# Mutations in a minibinder directed at the loops of ResA

The surface covered by the binder lies mainly on loops of the thiol-disulfide oxidoreductase ResA from Blastopirellula. It combines an acidic stretch, a tryptophan, several basic side chains and a segment bearing leucine and threonine. The binder, an 83-residue minibinder, faced this surface with its third and fourth helices.

Target sequence: MKTIMSLTTLAFAAIMTSGLAAEELKVGAVAPSFEVETVNEGMIKLDDFRGKKLVLAFNRAHWCPYCMKQIKDIQANYGKIKEAGAEVLVIFREEEDGEKGLEEVKKTTGAEFPLGLDLTAVETKPYSQEGFTTYVIDAEGKISQVLPGTKPDRPLANKILSALK

Starting binder sequence: SDERIRRDLQRFLDEVVQDDDAAERFLDRYFGDDPDLPEDREDFAHKIDVFRYLVREGKLTPEGRENLAEQMARHLREVTRRR

In silico complex, binder last:
């Protein structure tokens, strides 16, 4: 009687080092694609802005006072931003009230630009890891400016307009 | 210490939807009575609220869970490092 020993198959898992934290996006990089749902404007993709500059800002939710301050300031200068050849998109990462919460943002700030929703950064993960950075993306889809911010001190329109020149 | 934070988070996220008190116990453990952390506690609690909402609505993807856990872990590491 032959002794038959089943050898356990040792599977070598090739561990790719792709688990490193995503680096902050830098000026000159090709802007990573995204597609986000917006309030009353449907799905918006990064490529929808090709041919224009894009001011891309990240905020939390309607209950965030610093978020509302930035959006009010951008809206007050939206005419000048458009004259500089740019459009604005603001993406909310913590607005669990969804469309209702973003309608509250519009009411509070008067925002006329699109408001997007990406509740776990699945669509926009390469951007704004801490949620406070504003980007300028040029007409060819490259990042032309990275405007860092902090929780209380978000990039305001004076910095954004300077970055658009 | 980073692995302990990740394990604590995974255990916490597994229980927080079904145990209303789990969030307060977790917040107390990491933010407690530190007078310098009340805004950090509130910020972290909002992430818990997003997680609960997405689970209850059936909208949490595996990628979304991992992204949120990573954000929470970064926040806990930052808070722990400051102590």

All structures were computed, and each mutation's effect on binding was likewise predicted rather than measured. Each trial was built on the running best and compared with it.

## Helix 1 and the contact face of helices 3 and 4

Trial 1 introduced R4E in helix 1, where binder Arg4 had no persistent contact with the target. Computational scoring placed R4E far above the starting design, and it became the running best. Glu4 made no lasting contact either, but the interface changed elsewhere. Binder Asp49, Tyr53 and Asn67 gained packing against target Glu96, Gly98 and Val122, respectively. Binder Lys47 no longer lay near the like charge of target Arg60, and binder Asn67 and Glu70 lost their packing and salt bridge, respectively, with target Lys125. The benefit was presumably indirect, since no contact at position 4 explained it.

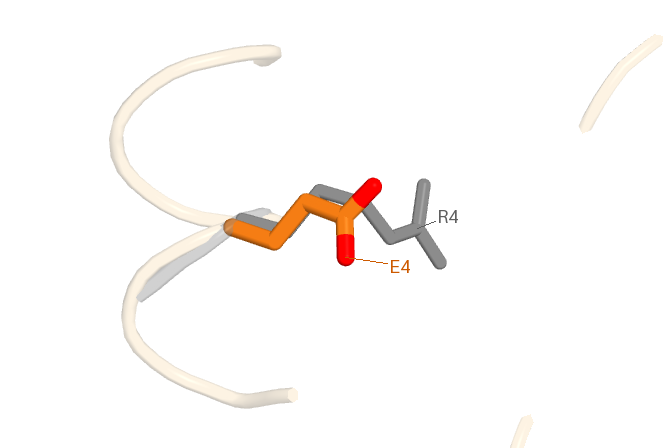
R4E, with the old binder laid onto the new pose, the old side chain gray and the new one orange; target residues, blue in the close-ups, are too distant to be drawn here. In every panel, a dashed line is a polar contact in that particular model; a bond that most other predictions lack is treated as absent in the text.

Trial 2 made Y53I in helix 3, where the tyrosine lay against target Glu96, Asp97, Gly98 and Leu119. Predicted binding strength seemed far lower than for the running best. Ile53 only grazed target Glu96, and contacts along helix 4 rearranged. A short, branched side chain probably could not span the acidic loop and the leucine as the aromatic ring had.

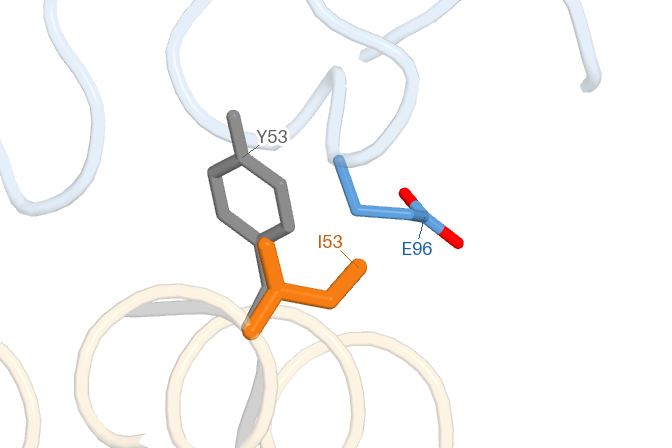
Y53I and target Glu96, with the old binder laid onto the new pose.

In trial 3, Q71M replaced a helix 4 glutamine that hydrogen-bonded to the backbone of target Thr120. The variant showed poorer predicted binding. Met71 rested against target Ala121 without that bond, while binder Asn67 gained packing with target Lys125. A long nonpolar side chain may have been ill suited to a place beside polar backbone groups.

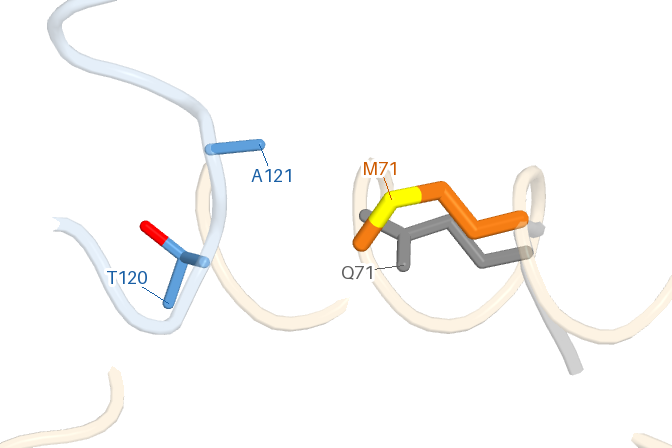
Q71M with target Thr120 and Ala121.

## Helix 3 opposite the tryptophan and basic residues

Trial 4 tested H46F at a histidine that leaned on target Trp63. Scoring of the modelled variant put it far below the running best. The variant could not be placed reliably on the target, so its contacts were unknown. One possible explanation is that the site favored the compact, polar imidazole over a purely hydrophobic group.

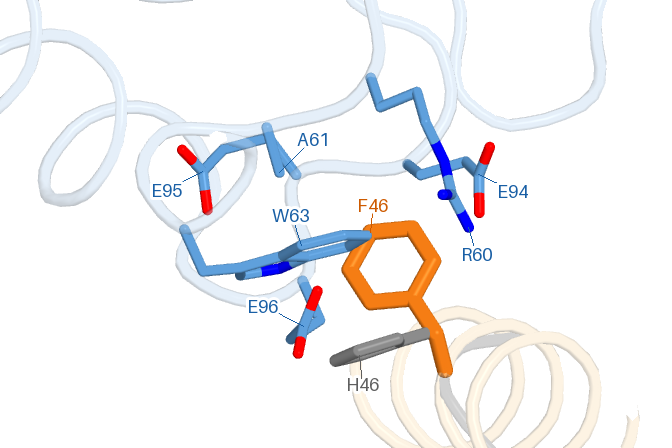
H46F laid onto the earlier design's pose, with target Arg60, Ala61, Trp63, Glu94, Glu95 and Glu96.

Trial 5, E39G, removed a side chain that packed against target Lys151 and formed a salt bridge with it. Computed binding strength seemed about level with the running best, and the mutation was not kept. Gly39 had no regular partner on the target. The ion pair apparently contributed little, as is common when charged groups can be solvated by water instead.

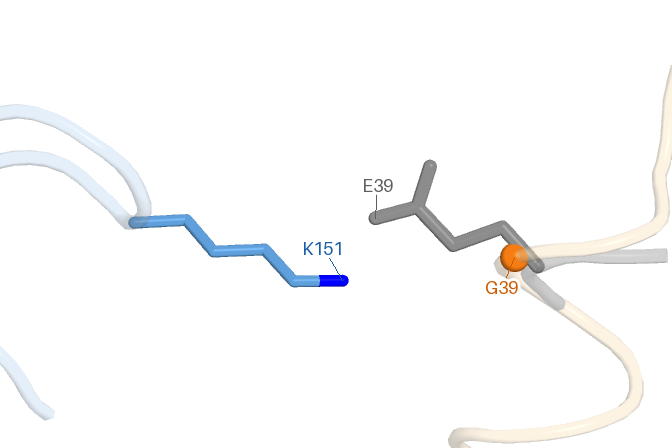
E39G with target Lys151.

One helical turn along, trial 6 applied D43S to an aspartate that formed salt bridges with target Arg60 and Lys151. The variant showed much poorer binding in the prediction. Its position on the target was too uncertain to assign contacts. Serine carries no charge, so the result suggested that a carboxylate between these basic residues helped anchor the binder.

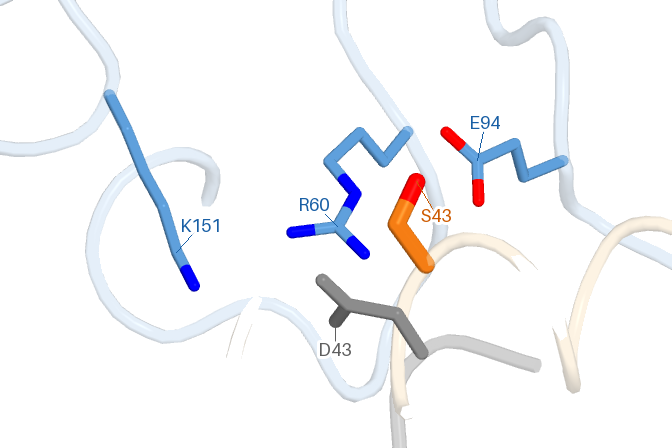
D43S with target Arg60, Glu94 and Lys151.

## Around the target's Val122 and acidic loop

Trial 7 placed E63M in helix 4, where the glutamate rested against target Val122. Scoring put its expected binding far below that of the running best. Met63 made only glancing contact with that valine, and the binder shifted. Binder Asp49, Tyr53 and Asn67 lost their packing with target Glu96, Gly98 and Val122, respectively. Asn67 instead engaged target Lys125 and the backbone of target Ala121, while binder Lys47 approached target Arg60. A hydrophobic side chain here may have encouraged a less favorable placement of the whole binder.

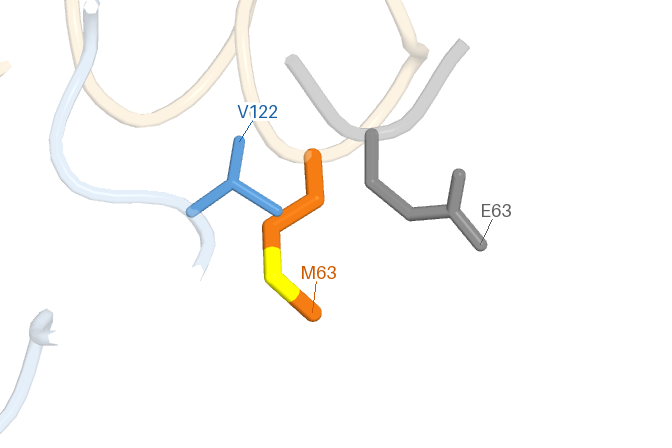
E63M with target Val122.

In trial 8, D49K reversed the charge of a helix 3 aspartate that sat against the similarly charged target Glu96. Predicted binding strength seemed higher than for the running best, and R4E+D49K was carried forward. Lys49 still packed against Glu96, now without the pairing of like charges. No salt bridge was seen, so relief of repulsion beside the acidic loop was the likely cause.

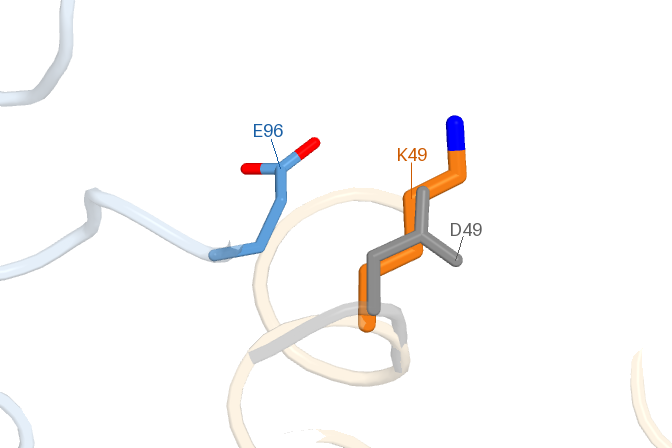
D49K with target Glu96.

Trial 9 examined N67S at an asparagine that hydrogen-bonded to the backbone of target Thr120 and contacted target Val122. The variant showed essentially unchanged modelled binding and was not retained. Ser67 kept the hydrogen bond but lost the valine contact, and binder Leu68 gained packing with target Thr120. A smaller polar side chain appeared sufficient.

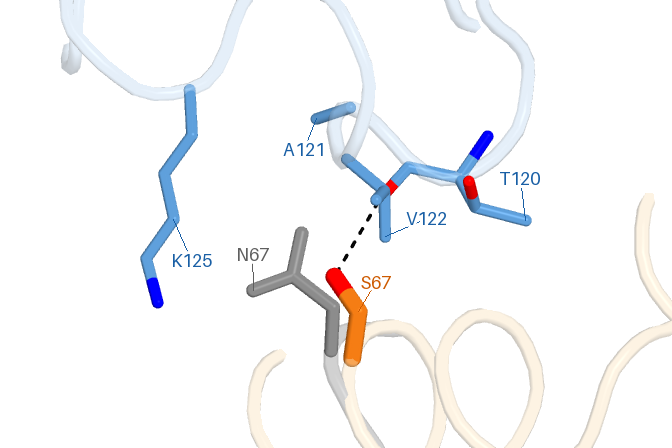
N67S with target Thr120, Ala121, Val122 and Lys125.

Trial 10, E57Q, neutralized a helix 3 glutamate that had no sustained contact with the target. Computational scoring placed it about level with the running best, which was kept. Gln57 also stayed free of lasting contacts, which probably explained why the charge mattered little.

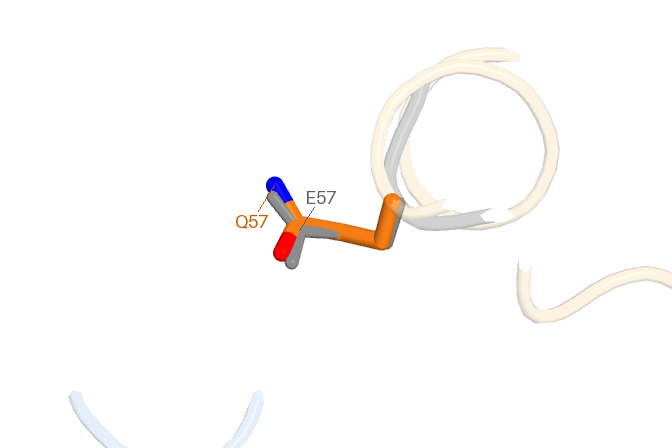
E57Q, with no target residue near enough to be drawn.

Trial 11 made K47S at a lysine that only brushed target Glu94. Expected binding strength seemed similar to that of the running best, and the mutation was set aside. Ser47 had no stable contact, the binder shifted, and binder Gln71 lost its hydrogen bond to target Thr120. Neither the lysine nor that bond appeared essential.

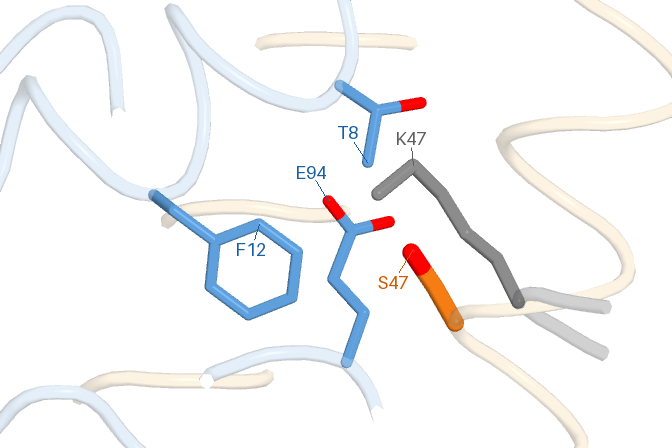
K47S with target Thr8, Phe12 and Glu94.

Trial 12 returned with E63K to the binder glutamate lying against target Val122. The variant showed about the same predicted binding, so the running best stood. Lys63 preserved the valine contact. Taken with E63M, this suggested that a charged tip of either sign suited the position better than a nonpolar one.

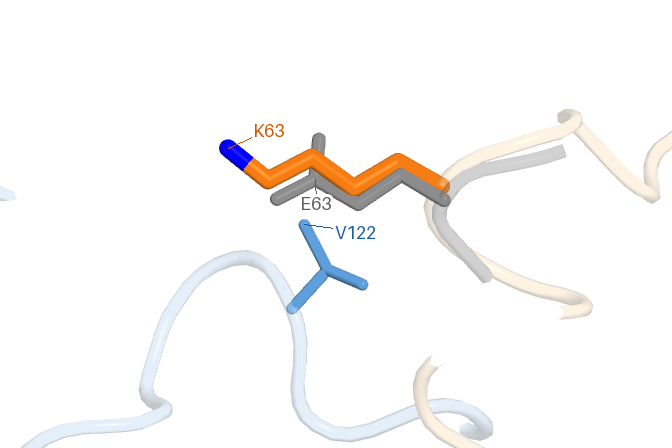
E63K with target Val122.

## Side chains along helix 3

In trial 13, V50Q replaced a valine nestled against target Glu94 and Glu96. Scoring of the model placed it far below the running best. Gln50 retained both contacts and added a hydrogen bond to the backbone of Glu94, while binder Gln71 lost its bond to target Thr120. These contacts did not readily explain so large a drop. Fitting a longer polar group into the site and stripping it of water may have cost more than the new bond returned.

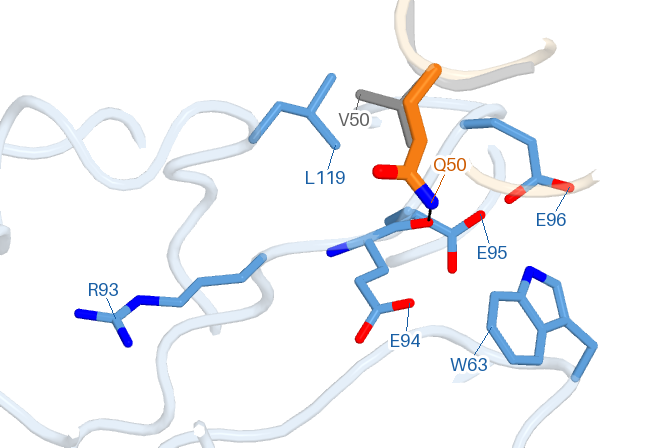
V50Q with target Trp63, Arg93, Glu94, Glu95, Glu96 and Leu119.

Trial 14 introduced H46L at the histidine, which in the current running best both contacted target Trp63 and hydrogen-bonded to target Glu96. Computed binding strength seemed far lower. Leu46 touched both residues but could not form the hydrogen bond. Together with H46F, this implied that hydrophobic packing could not substitute for the polarity and shape of histidine.

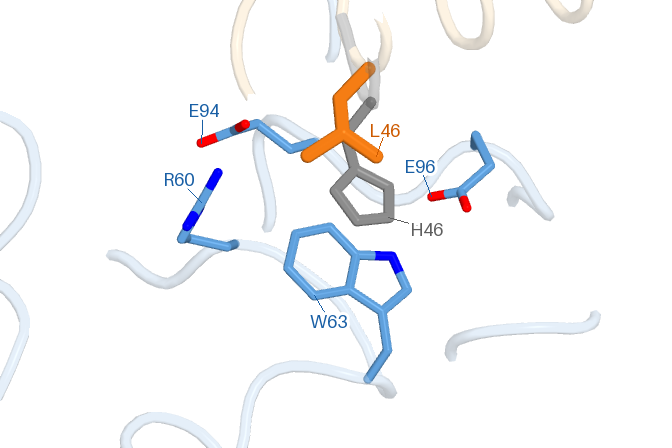
H46L with target Arg60, Trp63, Glu94 and Glu96.

Trial 15 tested E39S at the glutamate paired with target Lys151. The variant showed little change in predicted binding and was not adopted. Ser39 held no consistent contact. As with glycine, the salt bridge seemed dispensable, perhaps because binder Asp43 already engaged the same lysine.

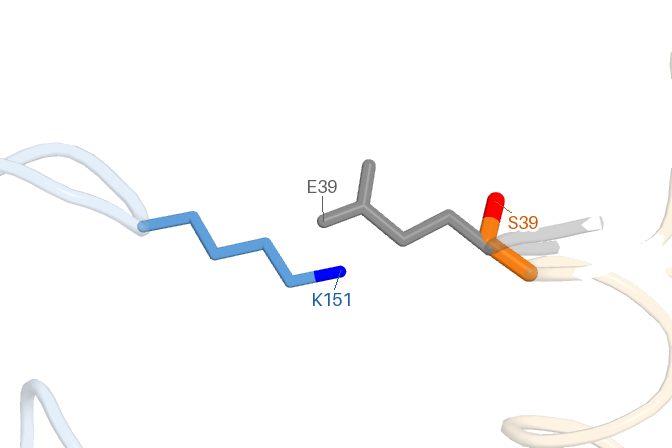
E39S with target Lys151.

## Contacts near the target's Leu119 and Thr120

Trial 16, L54V, shortened a leucine that lay against target Leu119. Scoring predicted binding about level with the running best, which remained in place. Val54 still reached Leu119. Binder Leu68 gained packing with target Thr120, whereas binder Asn67 lost its contact with target Val122 and binder Gln71 lost its backbone hydrogen bond. The smaller aliphatic side chain apparently supplied enough hydrophobic contact.

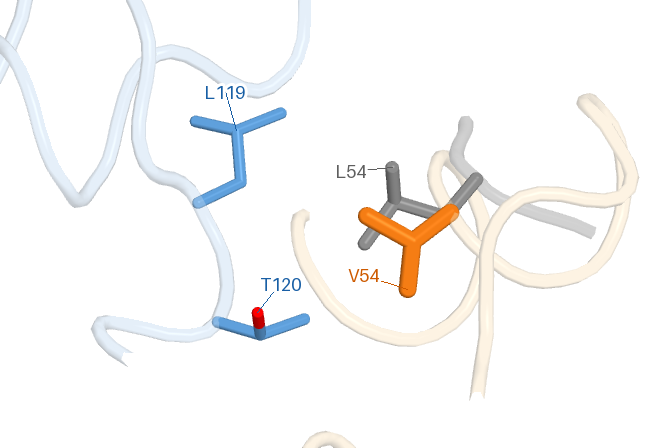
L54V with target Leu119 and Thr120.

In trial 17, Y53Q replaced the tyrosine spanning target Glu96, Asp97, Gly98 and Leu119. Modelled binding strength seemed far lower than for the running best. Gln53 scarcely reached Glu96, and the salt bridge between binder Lys59 and target Glu37 disappeared. Since polar and aliphatic replacements both fared badly, the broad ring was probably the important feature.

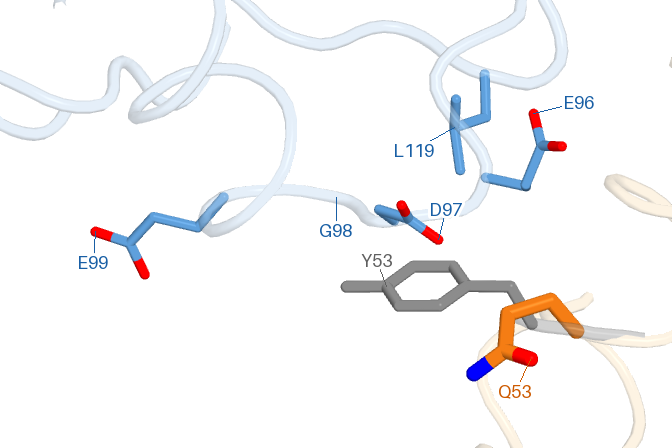
Y53Q with target Glu96, Asp97, Gly98, Glu99 and Leu119.

Trial 18 made Q71T at the glutamine hydrogen-bonded to the backbone of target Thr120. The variant showed roughly unchanged computed binding and was not kept. Thr71 made no enduring contact, so the bond appeared optional. The decline with Q71M therefore more likely reflected the presence of methionine than the absence of glutamine.

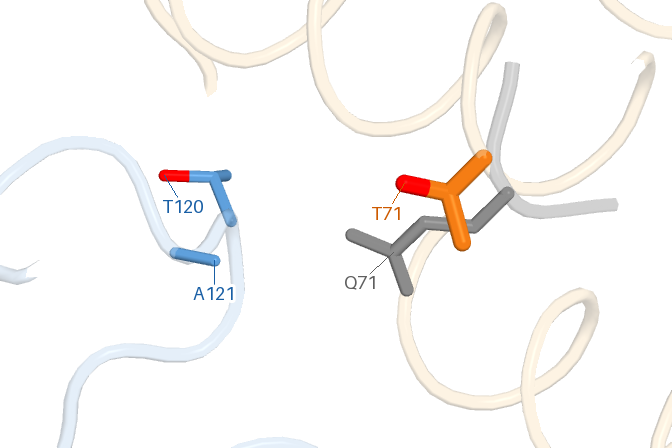
Q71T with target Thr120 and Ala121.

## The interface as a whole

The best design overall was R4E+D49K. Its predicted binding was far better than that of the starting design, and its interface was modelled with confidence.

Final binder sequence: SDEEIRRDLQRFLDEVVQDDDAAERFLDRYFGDDPDLPEDREDFAHKIKVFRYLVREGKLTPEGRENLAEQMARHLREVTRRR

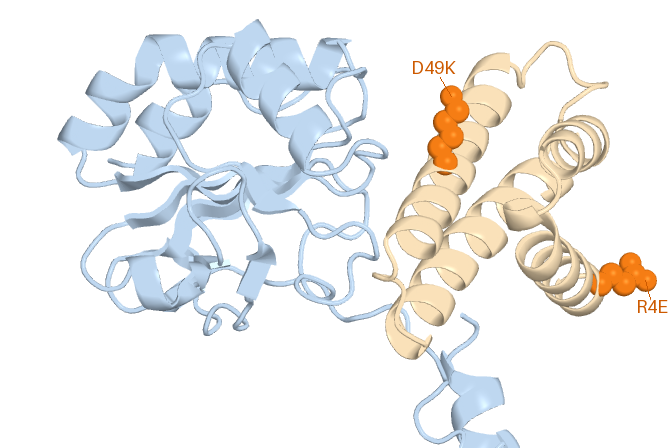
The final complex, with the target pale blue, the binder pale orange and the side chains changed by R4E+D49K as orange spheres.

The predictions favored an interface carried by binder helix 3. They called for a carboxylate at position 43 between target Arg60 and Lys151, and a histidine at 46 against target Trp63 and Glu96. They also favored a compact nonpolar residue at 50 beside target Glu94 and Glu96, and a tyrosine at 53 reaching from the acidic loop to target Leu119. Lysine was preferred to aspartate at binder position 49, and glutamate to arginine at position 4, although the latter preference had no direct explanation in the contacts.

Binder positions 39, 47 and 57 tolerated the replacements tried, position 54 accepted a smaller aliphatic residue, and positions 67 and 71 accepted smaller polar ones. The predictions argued against a negative charge at binder position 49, loss of the charge at 43 or the ring at 53, hydrophobic replacements at 46, a longer polar side chain at 50, and methionine at 63 or 71.